Editing a nanobody against bacterial 5-carboxymethyl-2-hydroxymuconate isomerase

Target isomerase: MPNVTIYIPMEQMPCDQRLAELSSDCTKLCTRVLAAELDNVHVIFVDVRHGRGHPVFAEVQYRLETFRTPEVMNRFMEALEDAIARCTGLTARIRCFGYGASNIHARS

Starting nanobody: QLQLVESGGGLVQAGGSMRLSCAASRNLKRYEVGWHRQAPGKQRELVAKILEGVTRYADSVKGRFTISRDNTKNTVYLQMNSLKVEDTAVYYCAADSLSTDDTYWGQGTQVTVSS

This is the structural model for those sequences.
């Protein structure tokens, strides 16, 4: 963690260069704003069929840390929204879900 | 190309204050911006960084220096309080792109702290 999953309508999926730029943005936001170790950052783009709501949905799973305050998470989400809009031209709904270490079971 | 111009350096007595400015040729929103310094005969070192309102400081300046950003003026500031002789250095502004591996540097501004 952080795990960043971005659901993008298949007909509006950006080209590989734009996805590479978005991946770089997401990764640097995780390491520089959330203070994540690079090796723990995972970014996935998923082709989907849009049903209802904002065209893009971004889901972030992250480990709770005392320095990841509500204010830090809000700034992270604002920056992520801006990065998605810049790269896709689409409005994203963003949800970040924080987990305590005892609630994370991991296998690498 | 992103261009950065530092200003505000000069001579100041120990215990004094000084504010450095880094003016950018365009919006800095997509950049992590920081101040670095290089004293004579020493390696360049990070002083402070700011990205999305999240700040980070070198231990040697915590509690004395404050980095801030004014996006309406495309400018980043370094407020330096309680200055010490060991703060004497050339101070450089740097902007690191979020989307690429590009880093842009200013030309530097001299800060001299006299006892």
């Amino acid at each position: 963690m952080p795990n960043v999953t971005i659901y993008i309508p298949m007909e509006q999926m950006p080209c590989d260069q734009r996805l590479a730029e978005l991946s770089s943005d997401c990764t640097k936001l995780c390491t520089r704003v959330l203070a994540a170790e690079l090796d723990n950052v995972h970014v996935i783009f998923v082709d989907v069929r849009h049903g209802r709501g904002h065209p893009v949905f971004a889901e972030v799973q992250y480990r709770l840390e005392t320095f990841r305050t509500p204010e830090v998470m809000n700034r992270f989400m604002e920056a992520l929204e801006d990065a998605i809009a810049r790269c896709t031209g689409l409005t994203a709904r963003i949800r970040c879900f924080g987990y305590g270490a005892s609630n994370i079971h991991a296998r690498s | 190309q992103l261009q950065l111009v530092e200003s505000g350096g000069g001579l100041v007595q120990a215990g004094g204050s000084m504010r450095l400015s880094c003016a950018a040729s365009r919006n800095l929103k997509r950049y992590e911006v920081g101040w670095h310094r290089q004293a004579p005969g020493k390696q360049r070192e990070l002083v402070a960084k700011i990205l999305e309102g999240v700040t980070r400081y070198a231990d040697s300046v915590k509690g004395r220096f404050t980095i801030s950003r004014d996006n309406t003026k495309n400018t980043v500031y370094l407020q330096m309080n309680s200055l010490k002789v060991e703060d004497t250095a050339v101070y450089y502004c740097a902007a690191d792109s979020l989307s690429t591996d590009d880093t842009y540097w200013g030309q530097g501004t001299q800060v001299t702290v006299s006892s």

The site lay on the target's helices, from Glu21 to Val33 and from Val72 to Arg86. It mixed acids (Asp25, Glu78, Asp82) and bases (Lys28, Arg32, Arg86) with nonpolar Leu29, Val33 and Ala79. All three of the nanobody's binding loops, CDR1 to CDR3, reached it. Numbering is sequential along each chain and follows no antibody scheme.

Structures and outcomes alike were computed rather than measured, so every binding change reflects how a model rated the predicted interface. Each candidate was made from the best nanobody so far, the template, and compared with it.

The first candidate combined Glu32Arg in CDR1 with Asp101Asn in CDR3. Binder Glu32 had formed a salt bridge with target Arg32, while Asp101 had grazed target Lys28. The pair was expected to hurt binding, and the nanobody could not be placed reliably. Facing one arginine with another probably turned attraction into repulsion, though neither edit was tried alone.

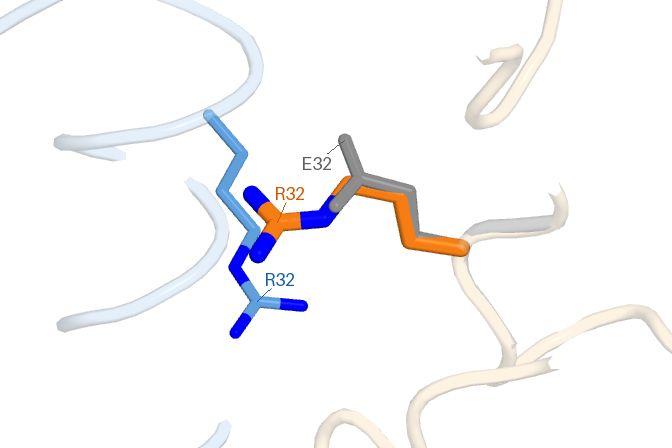
Glu32Arg overlaid on the template's pose near target Arg32, with the old side chain gray, the new one orange and the target blue. In every panel, a dashed line is a polar contact in that particular model; the text counts only contacts that most of the models share.

Next came Glu52Tyr in CDR2 and Asp96Glu in CDR3. Glu52 had rested on target Val33 and Ala79, with a backbone hydrogen bond to Arg75, and Asp96 had paired with target Arg32. These edits were expected to help greatly, and the candidate became the template. Tyr52 lay against target Glu78 and Ala79 and hydrogen-bonded to Asp82. Glu96 bridged target Lys28 and Arg32, and binder Val54 settled against target Val33 and Arg75. A neutral ring plausibly suited the acidic neighbors of position 52 better than another acid did.

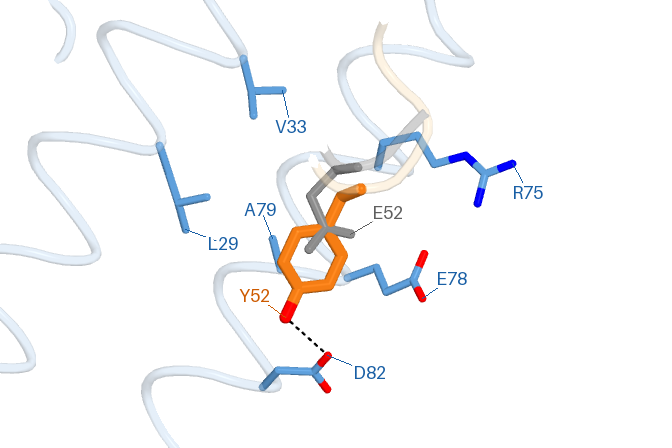
Glu52Tyr among target Val33, Arg75, Glu78, Ala79 and Asp82.

Leu98His and Ser99Asp altered CDR3. Leu98 had leaned on target Lys28 and Leu29, and Ser99 had hydrogen-bonded to target Asp25 and Arg86. Together they were expected to hurt badly. No dependable pose emerged, perhaps because nonpolar packing was lost or the added acid faced target Glu21 and Asp25.

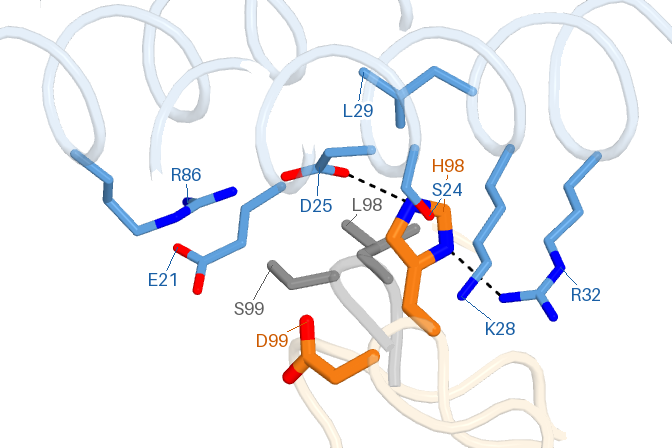
Leu98His and Ser99Asp near target Glu21, Asp25, Lys28, Leu29 and Arg86.

Glu32Tyr and Glu96Thr replaced the acids paired with target Arg32, of which Glu96 had also reached target Lys28. This was expected to hurt severely. The placement became uncertain, likely because neutral side chains could not balance that basic patch.

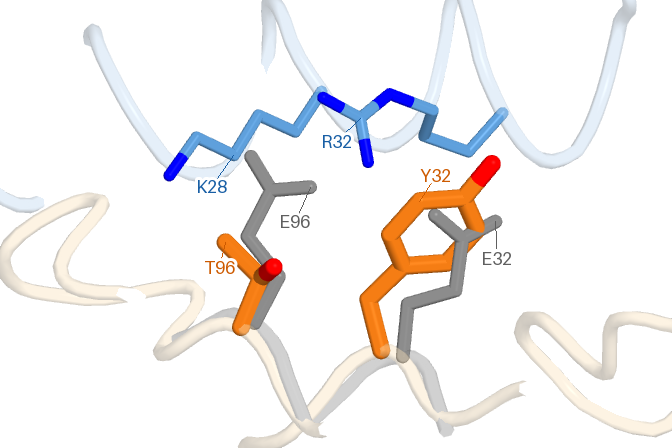
Glu32Tyr and Glu96Thr overlaid on the template's pose beside target Lys28 and Arg32.

Tyr52Trp and Glu96Gly changed the ring bonded to target Asp82 and the acid bridging target Lys28 and Arg32. The combination was expected to hurt greatly and gave no trustworthy complex. Either the bulkier ring or the missing charge could have been responsible.

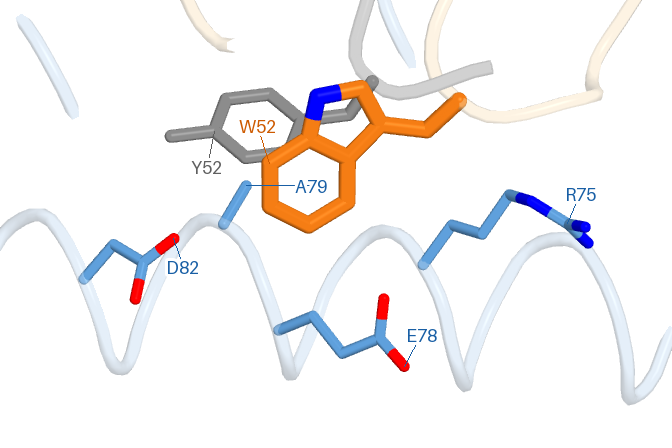
Tyr52Trp near target Arg75, Glu78, Ala79 and Asp82.

Tyr52His changed only the ring touching target Glu78, Ala79 and Asp82. It was expected to hurt sharply. His52 kept just the Ala79 contact, and binder Val54 left target Arg75. The smaller ring apparently could not cover the same surface and reach the target's aspartate.

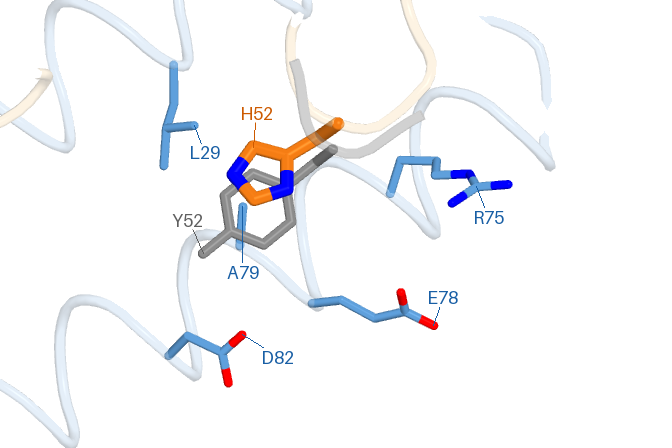
Tyr52His beside target Arg75, Glu78, Ala79 and Asp82.

Glu32Asp shortened an acid paired with target Arg32, while Arg56Tyr replaced a CDR2 residue that had brushed target Thr31, Arg32, Val33 and Ala35. The edits were expected to hurt considerably. With no reliable pose, the effects of the shorter acid and the new ring could not be separated.

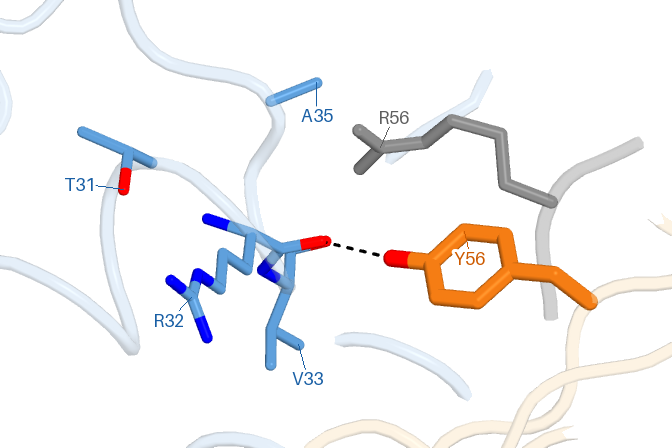
Arg56Tyr near target Thr31, Arg32, Val33 and Ala35.

Leu28Ile altered a CDR1 residue with no lasting target contact. It was expected to help and was carried into the template. Ile28 made no steady contact either, and binder Ser99 lost a backbone hydrogen bond to target Ser24. The contacts did not explain the gain.

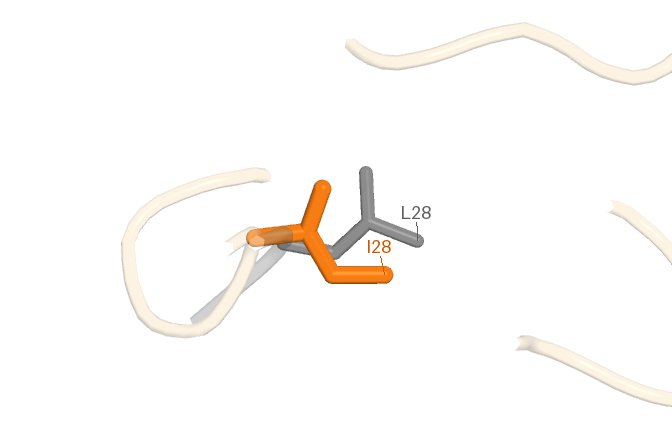
Leu28Ile, with no target residue close enough to draw.

Glu32Tyr was then combined with Ser99Arg. Glu32 had paired with target Arg32, and Ser99 had bonded to target Asp25 and Arg86. These edits were expected to hurt badly and left the pose unresolved. Losing a salt bridge and crowding a positive charge beside target Arg86 were both plausible causes.

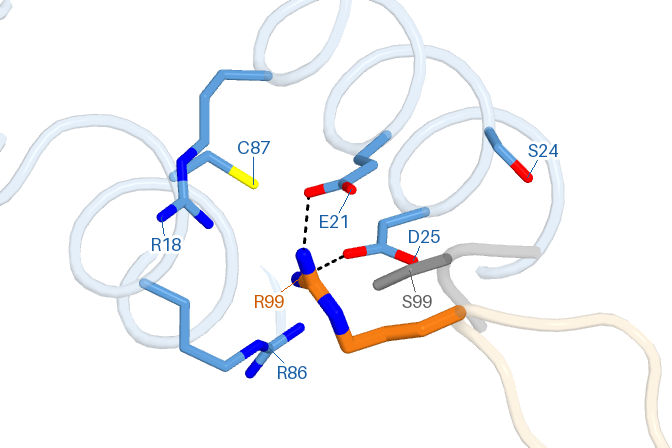
Ser99Arg among target Glu21, Ser24, Asp25 and Arg86.

Arg56Asn replaced a side chain with no steady contact in this template. It was expected to make little difference and was not kept. Asn56 only skimmed target Arg32, and binder Val54 lost contact with target Val33. Position 56 seemed peripheral.

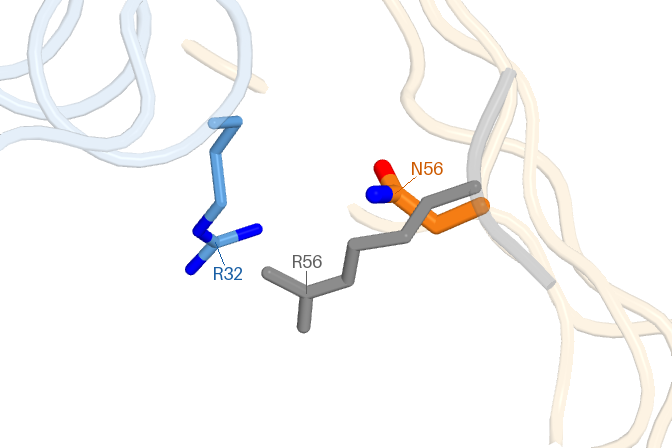
Arg56Asn beside target Arg32.

Ser97Phe put a ring where the serine had made a backbone hydrogen bond to target Lys28. The edit was expected to hurt greatly. Phe97 hardly met that lysine, and binder Leu98 gained a backbone bond to it but lost target Ser24 and Leu29. The bulk probably shifted CDR3.

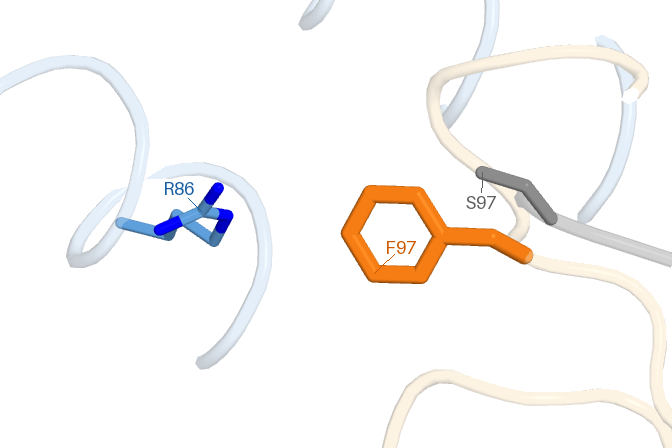
Ser97Phe near target Arg86.

Glu32Asp and Ser97Ala trimmed the residues engaging target Arg32 and Lys28, respectively. The pair was expected to help, and both edits entered the template. Asp32 kept the salt bridge and Ala97 the backbone bond. Binder Arg30 moved from target Arg86 onto Asp82 and Ala83 and hydrogen-bonded to the backbone of Ala79, while CDR3 lost some contacts. This reseating may have brought the gain, but neither edit could be credited alone.

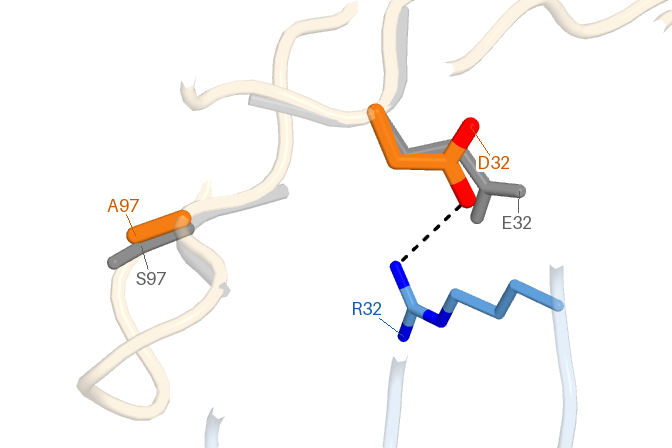
Glu32Asp and Ser97Ala with target Arg32.

Ser99Lys and Thr100Asp added charges to CDR3. Ser99 had bonded to target Asp25 and Arg86, and Thr100 had made a backbone bond to target Lys28. This was expected to hurt severely, and no convincing arrangement was found. Lysine may have been too long for the serine's niche, though the aspartate could also have contributed.

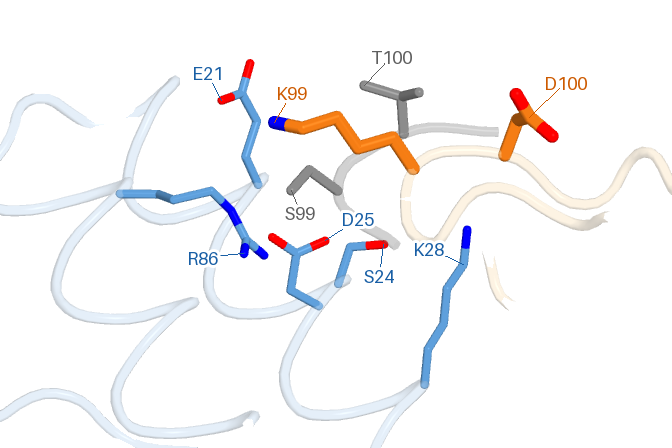
Ser99Lys and Thr100Asp near target Glu21, Asp25, Lys28 and Arg86.

Glu96Asp restored the original acid at a position now bridging only target Arg32. It was expected neither to help nor to hurt appreciably, so Glu96 stayed. Asp96 kept the bridge, binder Asp101 paired with target Lys28, and binder Arg30 returned to target Arg86. Charge seemed to matter more than length here, which pointed to Tyr52 as the main source of the earlier joint gain.

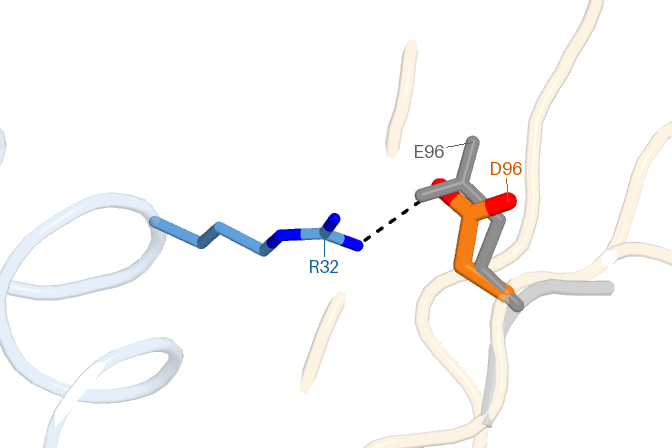
Glu96Asp beside target Arg32.

Asp32Glu and Ala97Gly changed a salt-bridge partner of target Arg32 and a backbone partner of target Lys28. They were expected to hurt greatly. Both interactions survived, while binder Arg30 shifted back to target Arg86. That shift had been harmless in the preceding candidate, so the contacts explained little. Since Glu32 had served in earlier templates, a loop loosened by glycine was the likelier cause.

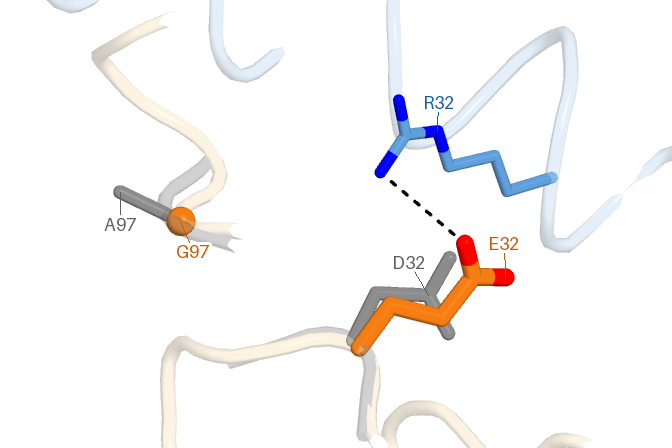
Asp32Glu and Ala97Gly with target Arg32.

Lys49Arg and Tyr52Met both fell in CDR2. Lys49 had sat near the like charge of target Arg32, and Tyr52 had covered target Glu78, Ala79 and Asp82. The pair was expected to hurt badly. Arg49 pressed against target Arg32, Met52 touched only target Val33 and Ala79, and binder Arg30 replaced Lys29 in bridging to target Asp82. Closer repulsion and the missing tyrosine hydroxyl may both have mattered.

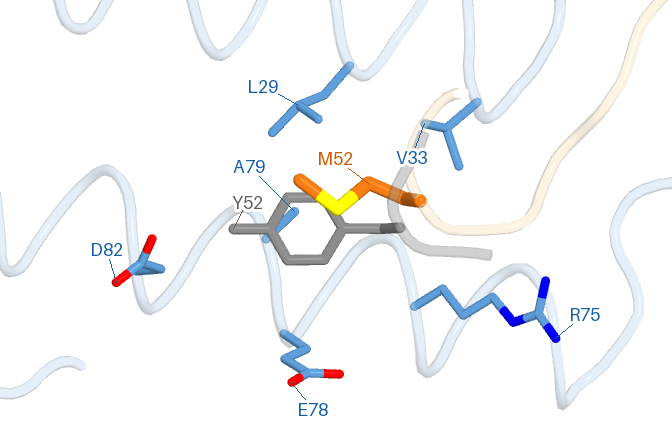
Tyr52Met among target Val33, Glu78, Ala79 and Asp82.

Arg30Asn came with Leu98Tyr. Arg30 had bridged to target Asp25 and touched Ala79, Asp82 and Ala83, while Leu98 had lain against target Asp25 and Lys28. The edits were expected to hurt sharply. The pose was unreliable, possibly because asparagine lacked the charge and reach of arginine, or because tyrosine crowded the helix.

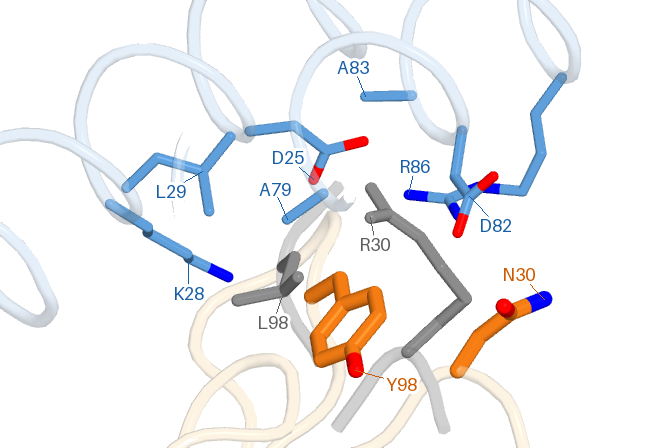
Leu98Tyr and Arg30Asn near target Asp25, Lys28, Ala79, Asp82 and Ala83.

Tyr52Ile exchanged the ring lying on target Glu78, Ala79 and Asp82 for a branched hydrocarbon. It was expected to hurt greatly, and the nanobody found no clear position. Nonpolar character alone was apparently not enough there.

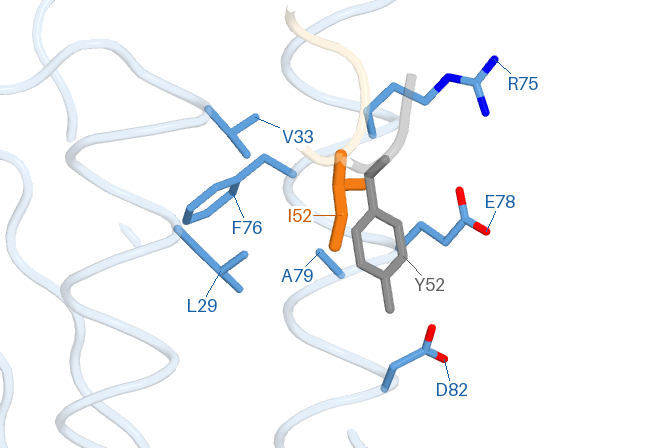
Tyr52Ile overlaid on the template's pose near target Val33, Glu78, Ala79 and Asp82.

Arg30His and Leu98Lys replaced the arginine paired with target Asp25 and the leucine resting on target Asp25 and Lys28. Together they were expected to hurt severely, and no credible complex resulted. Histidine probably could not sustain the salt bridge, and the new lysine may have been repelled by target Lys28.

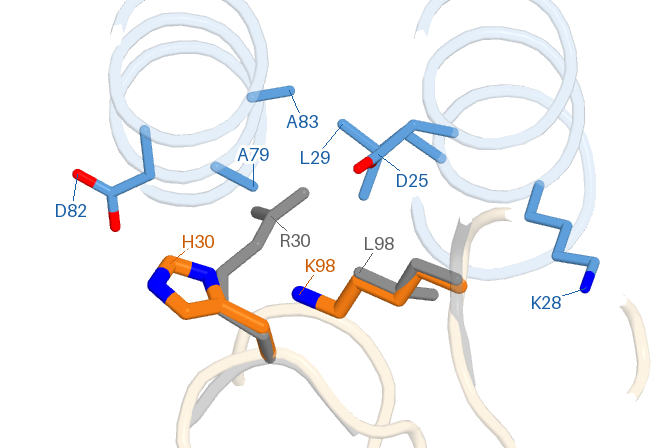
Leu98Lys and Arg30His overlaid on the template's pose near target Asp25, Lys28 and Asp82.

The best design overall carried Leu28Ile, Glu32Asp, Glu52Tyr, Asp96Glu and Ser97Ala, and was predicted to bind far better than the starting nanobody.

Final nanobody: QLQLVESGGGLVQAGGSMRLSCAASRNIKRYDVGWHRQAPGKQRELVAKILYGVTRYADSVKGRFTISRDNTKNTVYLQMNSLKVEDTAVYYCAAEALSTDDTYWGQGTQVTVSS

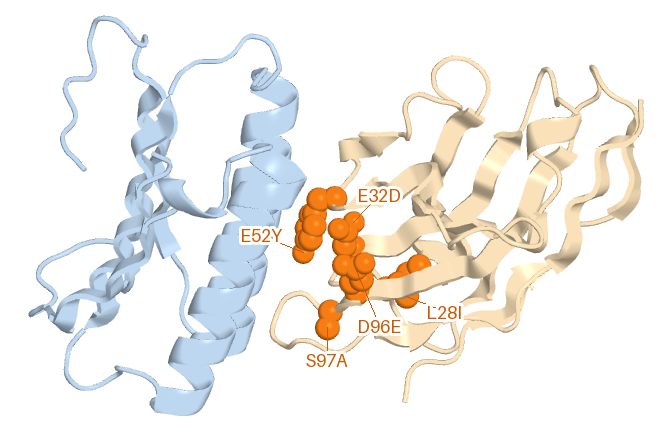
The final complex, with the target pale blue, the binder pale orange and the side chains that differ from the start as orange spheres.

The predictions favored tyrosine at binder position 52, with its ring on target Glu78 and Ala79 and a hydrogen bond to Asp82. They favored acids at binder positions 32 and 96 facing target Arg32, with either length serving at 96 and Asp32 doing best alongside Ala97. In CDR3 they preferred a small residue at 97, leucine at 98 and serine at 99, in a loop held to the target by backbone hydrogen bonds. Binder Arg30 linked the two helical stretches, though it, Leu98 and Ser99 were only edited in pairs. Isoleucine was preferred at binder position 28 without any steady contact. The predictions disfavored histidine or isoleucine at 52 and phenylalanine at 97, along with combinations that removed the acids at 32 or 96, put glycine at 97 or added charge at 98 to 100.